Student: The starting design is an antibody Fv against a helix-turn-helix domain-containing protein from Bradyrhizobium.

Target sequence: MGRRFASLGLDEVERAELTSLASRRSTAQALALRARIILACAVGEQSKVVATRLGIDPDTVGKWRRRFAEHRLGGLWEPRSGTPRCETGTRPS

Starting Fv: VH: EVQLVESGGGLVKPGGSLKLSCAASGFTFSNSWMSWVRQTPEKRLELVAHINNDGSTTYYPDTVKGRFTISRDNAKNTLYLQMSSLKSEDTAMYYCTRLGFLTNPIFYWGQGTTLTVSS VL: DIVMTQSHKFMSTSVGDRVSITCKASQDVDFLVAWYQQRPGQSPKLLIYSADKRFTGVPDRFTGSGSGTDFTFTISSVQAEDLAVYYCQQGKSSSLTFGGGTKLEIK

In silico complex, binder last:
Amino acid sequence: MGRRFASLGLDEVERAELTSLASRRSTAQALALRARIILACAVGEQSKVVATRLGIDPDTVGKWRRRFAEHRLGGLWEPRSGTPRCETGTRPS
Amino acid sequence: EVQLVESGGGLVKPGGSLKLSCAASGFTFSNSWMSWVRQTPEKRLELVAHINNDGSTTYYPDTVKGRFTISRDNAKNTLYLQMSSLKSEDTAMYYCTRLGFLTNPIFYWGQGTTLTVSS
Amino acid sequence: DIVMTQSHKFMSTSVGDRVSITCKASQDVDFLVAWYQQRPGQSPKLLIYSADKRFTGVPDRFTGSGSGTDFTFTISSVQAEDLAVYYCQQGKSSSLTFGGGTKLEIK
Repeated sequence: MGRRFASLGLDEVERAELTSLASRRSTAQALALRARIILACAVGEQSKVVATRLGIDPDTVGKWRRRFAEHRLGGLWEPRSGTPRCETGTRPS
Repeated sequence: EVQLVESGGGLVKPGGSLKLSCAASGFTFSNSWMSWVRQTPEKRLELVAHINNDGSTTYYPDTVKGRFTISRDNAKNTLYLQMSSLKSEDTAMYYCTRLGFLTNPIFYWGQGTTLTVSS
Repeated sequence: DIVMTQSHKFMSTSVGDRVSITCKASQDVDFLVAWYQQRPGQSPKLLIYSADKRFTGVPDRFTGSGSGTDFTFTISSVQAEDLAVYYCQQGKSSSLTFGGGTKLEIK
């Protein structure tokens, strides 16, 4: 089971940035949610538990966990139909 | 332990060129945004350039745009600053820094290397 | 560019005192302000990011507050080792501009 053995260990910079992003109400709601997902997964919570607590689909939790494992902070972006990929306050990589 | 070690500073005449290097260790360099920040003799701090994790995006303030080039070699964990057309106002301590990706603080600073531009 | 203004260039205090350093942005920077400490002969060091978050290893006597344009950095009980220059920095725009610094002198 590669998903559960893939480390989401956060270095101090990643933790600091995700914490900031999740705590600001002016952050785009989708991005703040993704930050909360990663922070919860990093402390070892199972995807089902995270999904229940955040009121979202477990598949959504799994998606963002996998993107972070693969691309780290840069994995929090994706193209959206009809919207820019850029987020307010930072630049996409 | 995060370490950023700059080298390549020195004394240069106006109009000259110099290349700075920064050896990085203690973190995953290829996942990190990096910058050069300088401190003038008056102790003012100024961003010189920043570069994203794979080098595809860079930024330069107008004061150095066209004269300075930031670059990186992720295989060698090394950050560079190529400086040309140097002016006396470029005299400063130059710091290699690990820049935040999302919120843009400077999380780590090197020890600095000094550039003096003088006749 | 966003201008960051620290109105006091120098401040004098005594060990045990509470001191606050202010920083004003010329336009809204949301929460994207960091505070740095530079002790004599040393490189700057991050203390506070995102206006009010302490970075790892930073003692809890250092706090930050504010949003928008007005920001405050506070040392709740000054120690002798807090002799330093303190800088604010905005992270809203690519220019990443810094305040001019406030030198704290300790007796």

How does it sit?

Tutor: Every structure and outcome here is computed, and none is measured. H: and L: mark the binder's heavy and light chains, unprefixed residues are the target's, and numbering is sequential along each chain.

CDR-H3 lies against a target helix. H:R98 forms a salt bridge with nearby D11, H:F107 covers V13, A16 and E17, and the backbone of H:F101, H:L102 and H:T103 hydrogen-bonds to E17. H:F101 also rests on L73, G74 and W77. CDR-L2 and framework residue L:Y49 meet E12, A16 and S20, while L:F31 leans on R24.

Student: How is binding affected by H:G100->S with L:F31->Y?

Tutor: Negatively, in the prediction. In CDR-H3, serine hydrogen-bonds to E17, which glycine only grazes. In CDR-L1, tyrosine lies against R24 as phenylalanine does. Elsewhere, L:F55 loses A16. Neither swap can be blamed separately, and the starting design remains the parent.

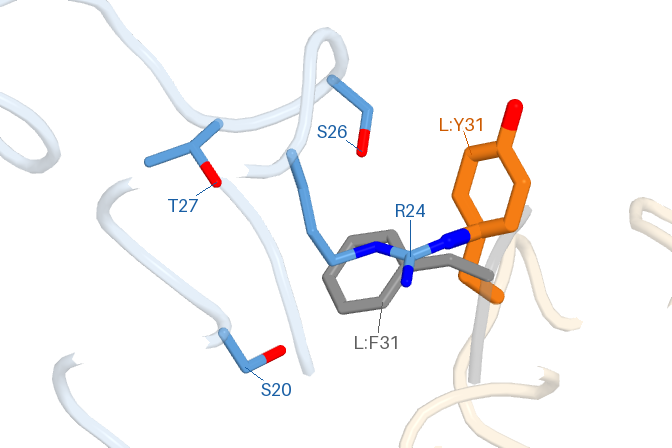
L:F31->Y near S20, R24, S26 and T27, with the old side chain gray, the new one orange and target residues blue. Here and below, any dashes link polar atoms that lie close in one sampled model; some don't hold up in repeat predictions, and the text doesn't count them.

Student: Which way does binding move with H:H50->L?

Tutor: No real change is predicted. Neither side chain at this CDR-H2 position keeps contact with the target, which may explain the indifference, although the pose shifts. The parent stays.

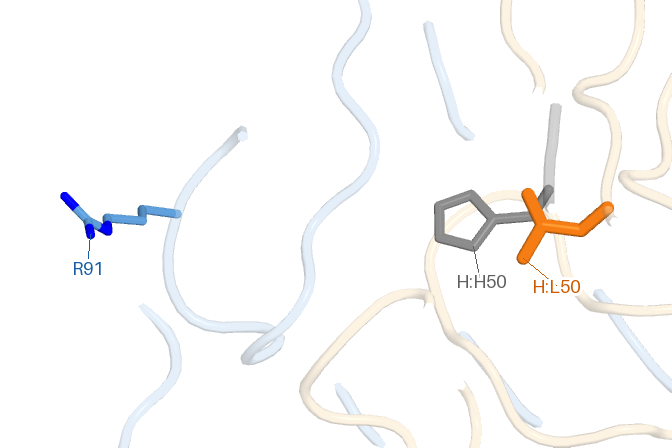
H:H50->L, shown with the target's R91.

Student: Would L:F31->E be a gain or a loss?

Tutor: A predicted gain. Glutamate keeps the packing against R24 and adds a salt bridge, so matching the arginine's positive charge probably helps. L:K53 also settles against T19. This becomes the parent.

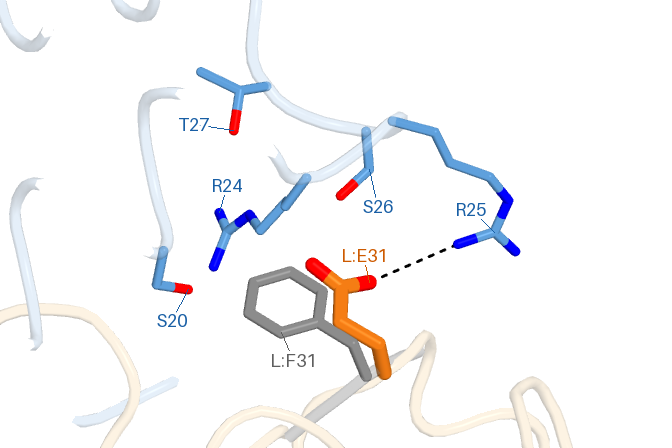
L:F31->E beside S20, R24, R25, S26 and T27.

Student: With H:T103->H and L:L96->S, does the binder become less sticky?

Tutor: No, it is predicted to be stickier. Threonine's hydrogen bonds to E17 go, and histidine only brushes T88. Position L:96, in CDR-L3, has no lasting contact either way. The pose shifts, breaking hydrogen bonds from L:Y49 to A16 and L:K53 to S23. These contacts don't explain the gain, and the credit can't be divided. Both swaps carry forward.

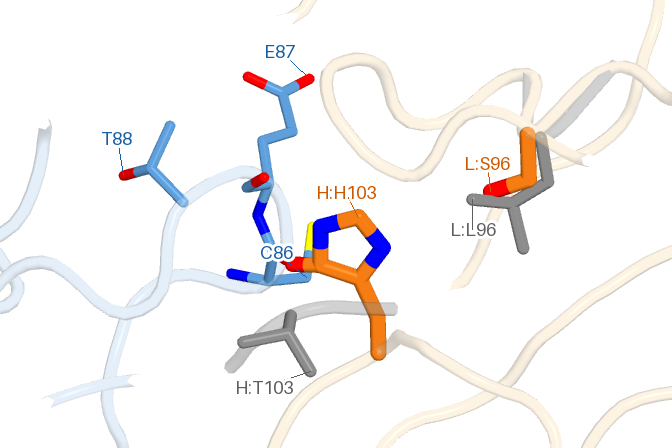
H:T103->H and L:L96->S, with the old binder laid onto the new pose and C86, E87 and T88 drawn.

Student: Is the L:E31->F version a better binder than this parent?

Tutor: No, it is modelled as poorer. Glutamate now only skims R24 and R25, phenylalanine skims R24 alone, and L:Y49 comes off S20. Even a loosely placed negative charge may help near two arginines. Glutamate stays.

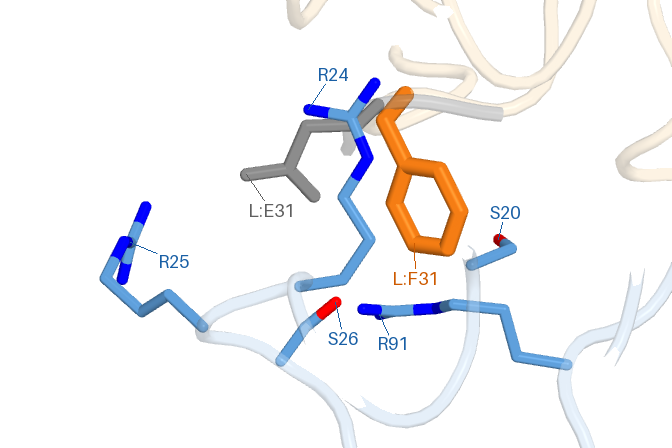
L:E31->F among S20, R24, R25, S26 and R91.

Student: What do H:F101->L, H:F107->Y and L:E31->F do together?

Tutor: They weaken predicted binding greatly. Leucine keeps the backbone bond to E17 and touches L73 and W77, but trades G74 for P92. Tyrosine keeps its packing and adds a hydrogen bond to E17, while L:F31 grazes R25.

In the shifted pose, L:D28 and L:D30 engage R25, but H:L102 loses E17 and L:Y49 loses S20. Loosening CDR-H3 plausibly outweighs the new bonds, though no single swap is isolated. None is kept.

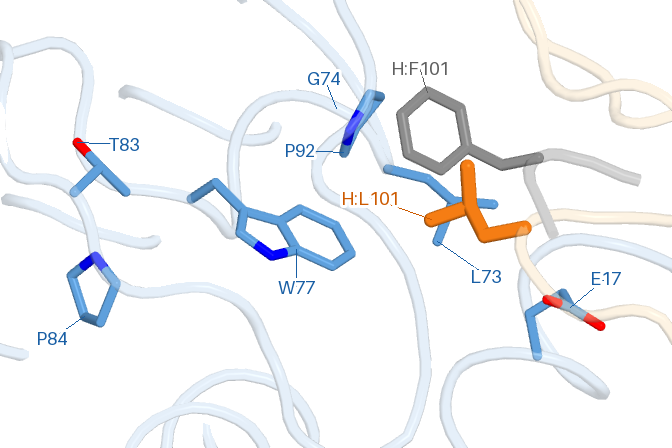
H:F101->L with E17, L73, G74, W77 and P92.

Student: In which direction does binding go with H:W33->G and L:E31->F?

Tutor: Sharply downward, by prediction. Position H:33, in CDR-H1, has no stable contact before or after, yet the binder takes a different pose, with L:F31 on L21 and R24. The drop exceeds that of L:E31->F alone, so the tryptophan may support this parent's pose indirectly. The parent is unchanged.

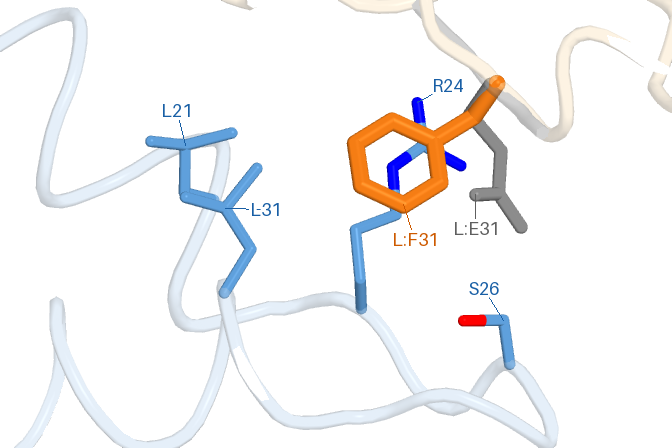
L:E31->F near the target's L21, R24, S26 and L31, with the old binder laid onto the new pose.

Student: Is H:F101->I a gain or a loss?

Tutor: A computed loss. Isoleucine keeps the backbone bond to E17 and packs against E17, L73 and W77, but gives up G74. The pose moves, and H:L102 loses both its bond and its packing with E17. A flat ring probably fits over the glycine better than a branched chain does. Phenylalanine stays.

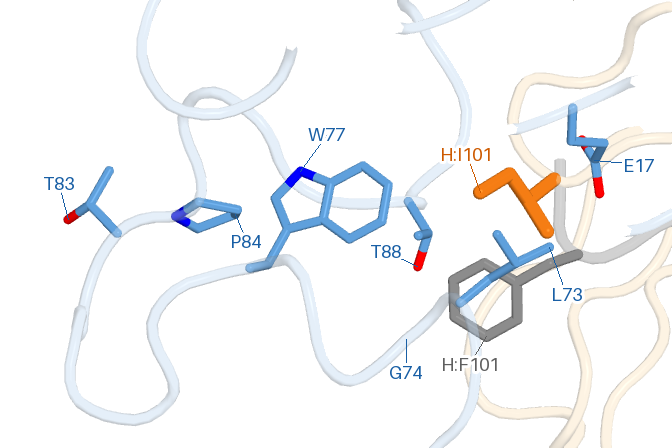
H:F101->I with E17, L73, G74 and W77.

Student: Do H:N53->S and L:E31->F make it less sticky?

Tutor: Yes, less sticky in the model. Neither asparagine nor serine at H:53, in CDR-H2, holds the target. As the pose shifts, L:F31 packs against R24 and T88. The outcome resembles L:E31->F alone, suggesting that serine changes little. The pair is dropped.

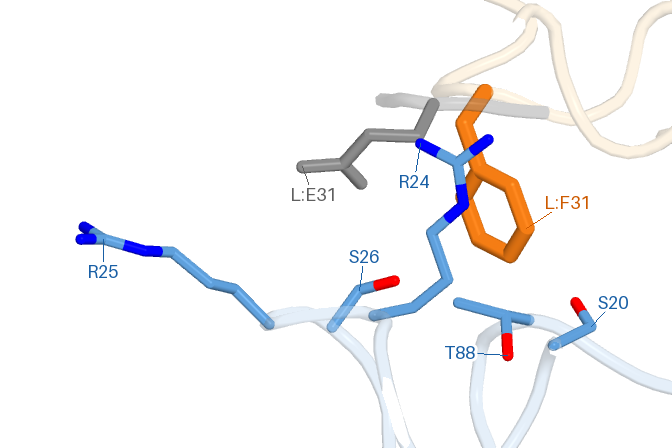
L:E31->F beside R24, R25, S26 and T88.

Student: Does H:F101->L with L:D30->V beat the parent?

Tutor: No, it is predicted to be far poorer. The pose shifts, and leucine keeps the E17 bond, L73 and G74 but loses W77. In CDR-L1, valine hardly reaches S26, where aspartate packs. Either swap could contribute, though each replacement of H:F101 so far leaves part of its patch uncovered. Neither is kept.

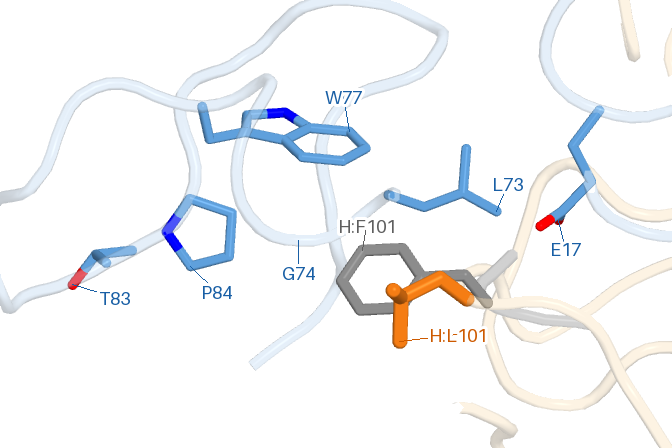
H:F101->L facing E17, L73, G74 and W77.

Student: How does L:S50->R affect binding?

Tutor: Very negatively, the prediction says. Serine in CDR-L2 hydrogen-bonds to S20. Arginine keeps that bond, packs there and bonds to S23 too. But the pose shifts, and although H:N31 gains R72, L:L32 leaves R24 and L:Y49 leaves S20. A long, positive side chain probably fits badly so near R24 and R25. Serine stays.

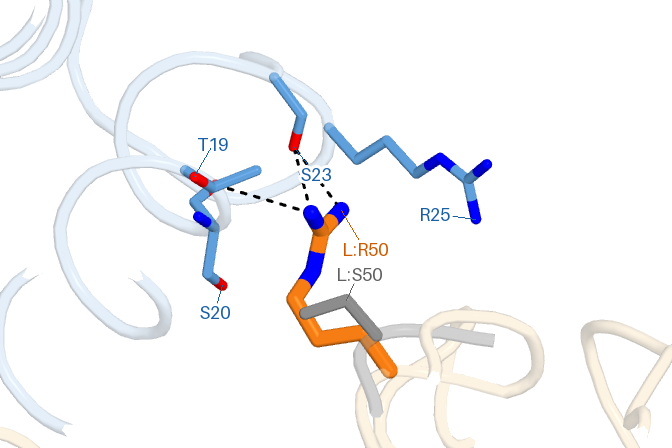
L:S50->R with T19, S20, S23 and R25.

Student: Which way do H:N53->S and H:I106->V move it?

Tutor: Neither way, as computed. These CDR-H2 and CDR-H3 positions have no persistent target contact before or after, and both swaps are conservative. The parent stands.

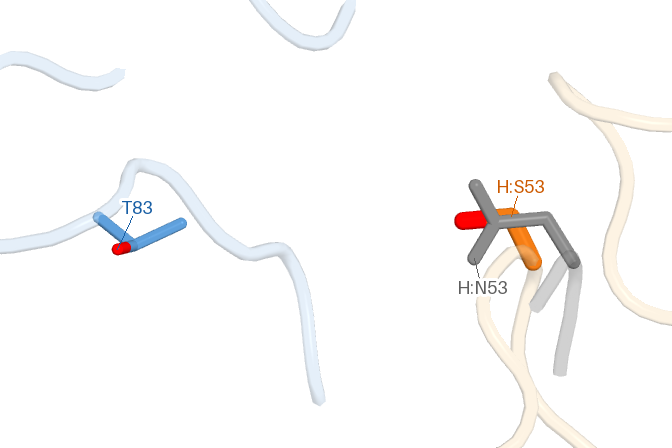
H:N53->S, shown with the target's T83.

Student: Are H:T57->L, L:S50->R and L:K53->R a gain or a loss?

Tutor: A large predicted loss. Leucine in CDR-H2 brushes P92, where threonine makes no steady contact. L:R50 trades serine's bond to S20 for packing on S20 and R24 and a bond to S23. L:R53 also bonds to S23, giving up lysine's contact with T19. Again the pose shifts, H:N31 meets R72 and L:Y49 loses S20. L:S50->R alone does similar damage, making it the likely cause. All three are discarded.

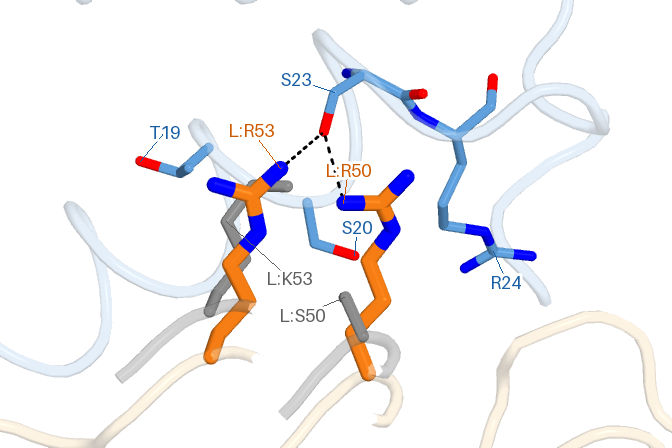
L:S50->R and L:K53->R against T19, S20, S23 and R24.

Student: Is the H:G100->T variant less sticky?

Tutor: Yes, much less, by prediction. Glycine only grazes V13 and E17, whereas threonine presses on both and on L73, and hydrogen-bonds to E17. In the shifted pose, H:N31 reaches R72 and L:E31 bonds to S26, but H:F107 loses E17 and L:K53 loses T19. The loop probably needs glycine's small size or flexibility, which also fits the earlier serine variant. Glycine stays.

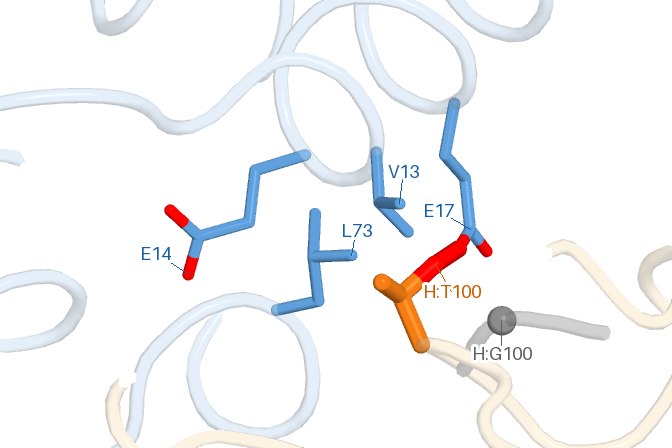
H:G100->T among V13, E14, E17 and L73.

Student: Is the version with H:N53->S, H:P105->F and L:E31->F better than the parent?

Tutor: Yes, it is the better binder in the prediction. Neither H:53 nor H:105 holds the target before or after, while L:F31 packs on R24, which glutamate only skims. The pose shifts: L:Y49 regains its bond to the A16 backbone, the L:S50 backbone bonds to R24, and L:D52 forms a salt bridge with R24. Packing is lost between L:L32 and R24, L:Y49 and S20, and L:K53 and T19.

The other two swaps fare worse without H:P105->F, so it makes the difference in this combination. Removing proline may let CDR-H3 reseat the binder, with L:D52 supplying the charge partner for R24. This is the new parent.

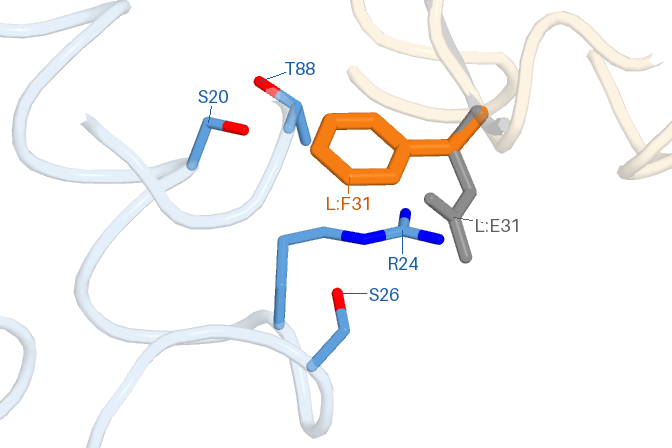
L:E31->F near S20, R24, S26 and T88, with the old binder laid onto the new pose.

Student: How is binding affected by H:W33->G with L:S93->I?

Tutor: It isn't, really, in the model. Tryptophan's packing on P92 goes, and glycine just brushes E87. Position L:93, in CDR-L3, stays clear of the target. As the pose shifts, H:N52 packs on E87 and H:S53 hydrogen-bonds to it, perhaps compensating. The need for tryptophan seems to depend on its surroundings. The parent is retained.

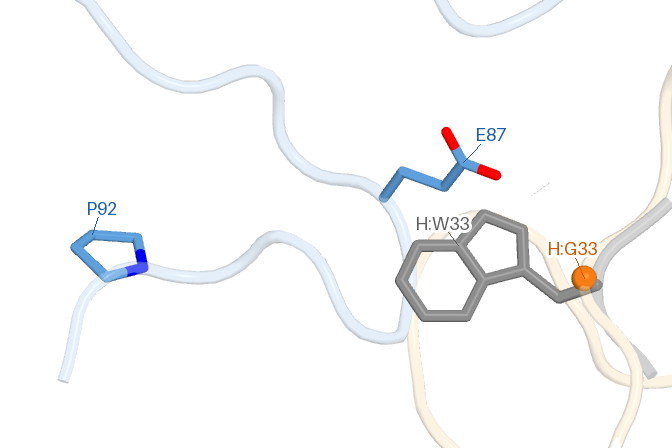
H:W33->G with E87 and P92.

Student: What is the direction for H:F27->L with L:F31->V?

Tutor: Downward, as predicted. In CDR-H1, leucine loses phenylalanine's faint touch on D11, while valine at L:31 still packs on R24. The pose shifts and H:H103 gains E17 and S20, but the H:R98 salt bridge to D11 breaks, as do the bonds from L:Y49 to A16 and L:S50 to R24. Those losses probably dominate, though either swap could cause them. Neither is kept.

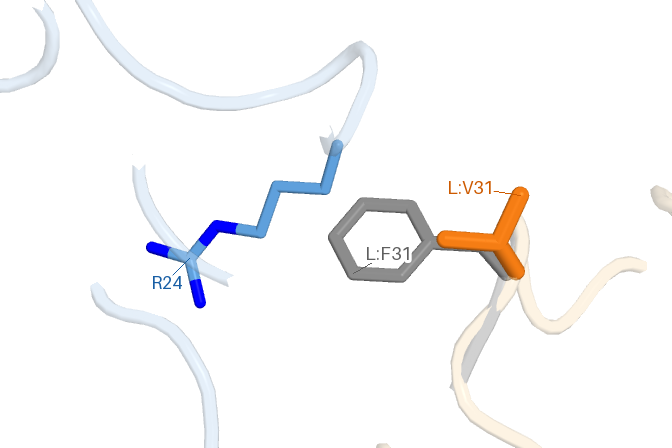
L:F31->V beside R24, with the old binder laid onto the new pose.

Student: Which design is best overall?

Tutor: The one carrying H:N53->S, H:T103->H, H:P105->F and L:L96->S, with L:31 back to phenylalanine. It is predicted to bind far better than the start, with a confidently modelled interface.

Final Fv: VH: EVQLVESGGGLVKPGGSLKLSCAASGFTFSNSWMSWVRQTPEKRLELVAHINSDGSTTYYPDTVKGRFTISRDNAKNTLYLQMSSLKSEDTAMYYCTRLGFLHNFIFYWGQGTTLTVSS VL: DIVMTQSHKFMSTSVGDRVSITCKASQDVDFLVAWYQQRPGQSPKLLIYSADKRFTGVPDRFTGSGSGTDFTFTISSVQAEDLAVYYCQQGKSSSSTFGGGTKLEIK

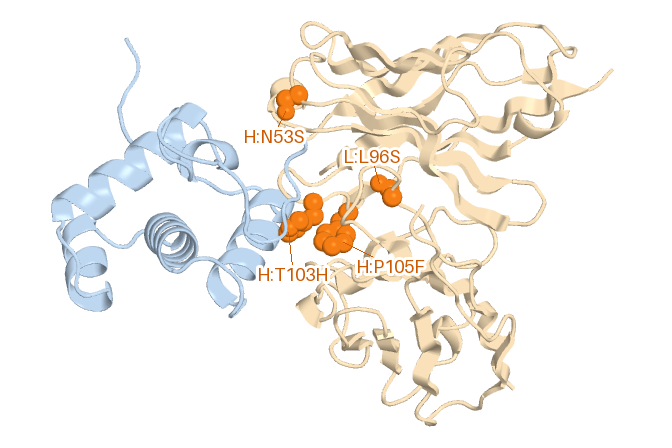
The whole final complex, with the target pale blue, the binder pale orange and side chains that differ from the start as orange spheres.

Student: So what does this target want from a binder?

Tutor: The predictions favor a CDR-H3 that offers E17 backbone hydrogen bonds from H:101 and H:102, with an aromatic ring at H:101 over L73 and G74, and leucine at H:102 against L21 and W77. The best design also has arginine at H:98 for D11, and aromatics at H:107, H:108, L:49 and L:55 along E12, V13 and A16.

Farther along, they favor a small serine at L:50 for S20 and an acidic partner for R24, either glutamate at L:31 or, with phenylalanine at H:105 and L:31, aspartate at L:52. They disfavor side chains at H:100, aliphatic replacements at H:101 and arginine at L:50, where added hydrogen bonds or packing come at the expense of contacts already in place.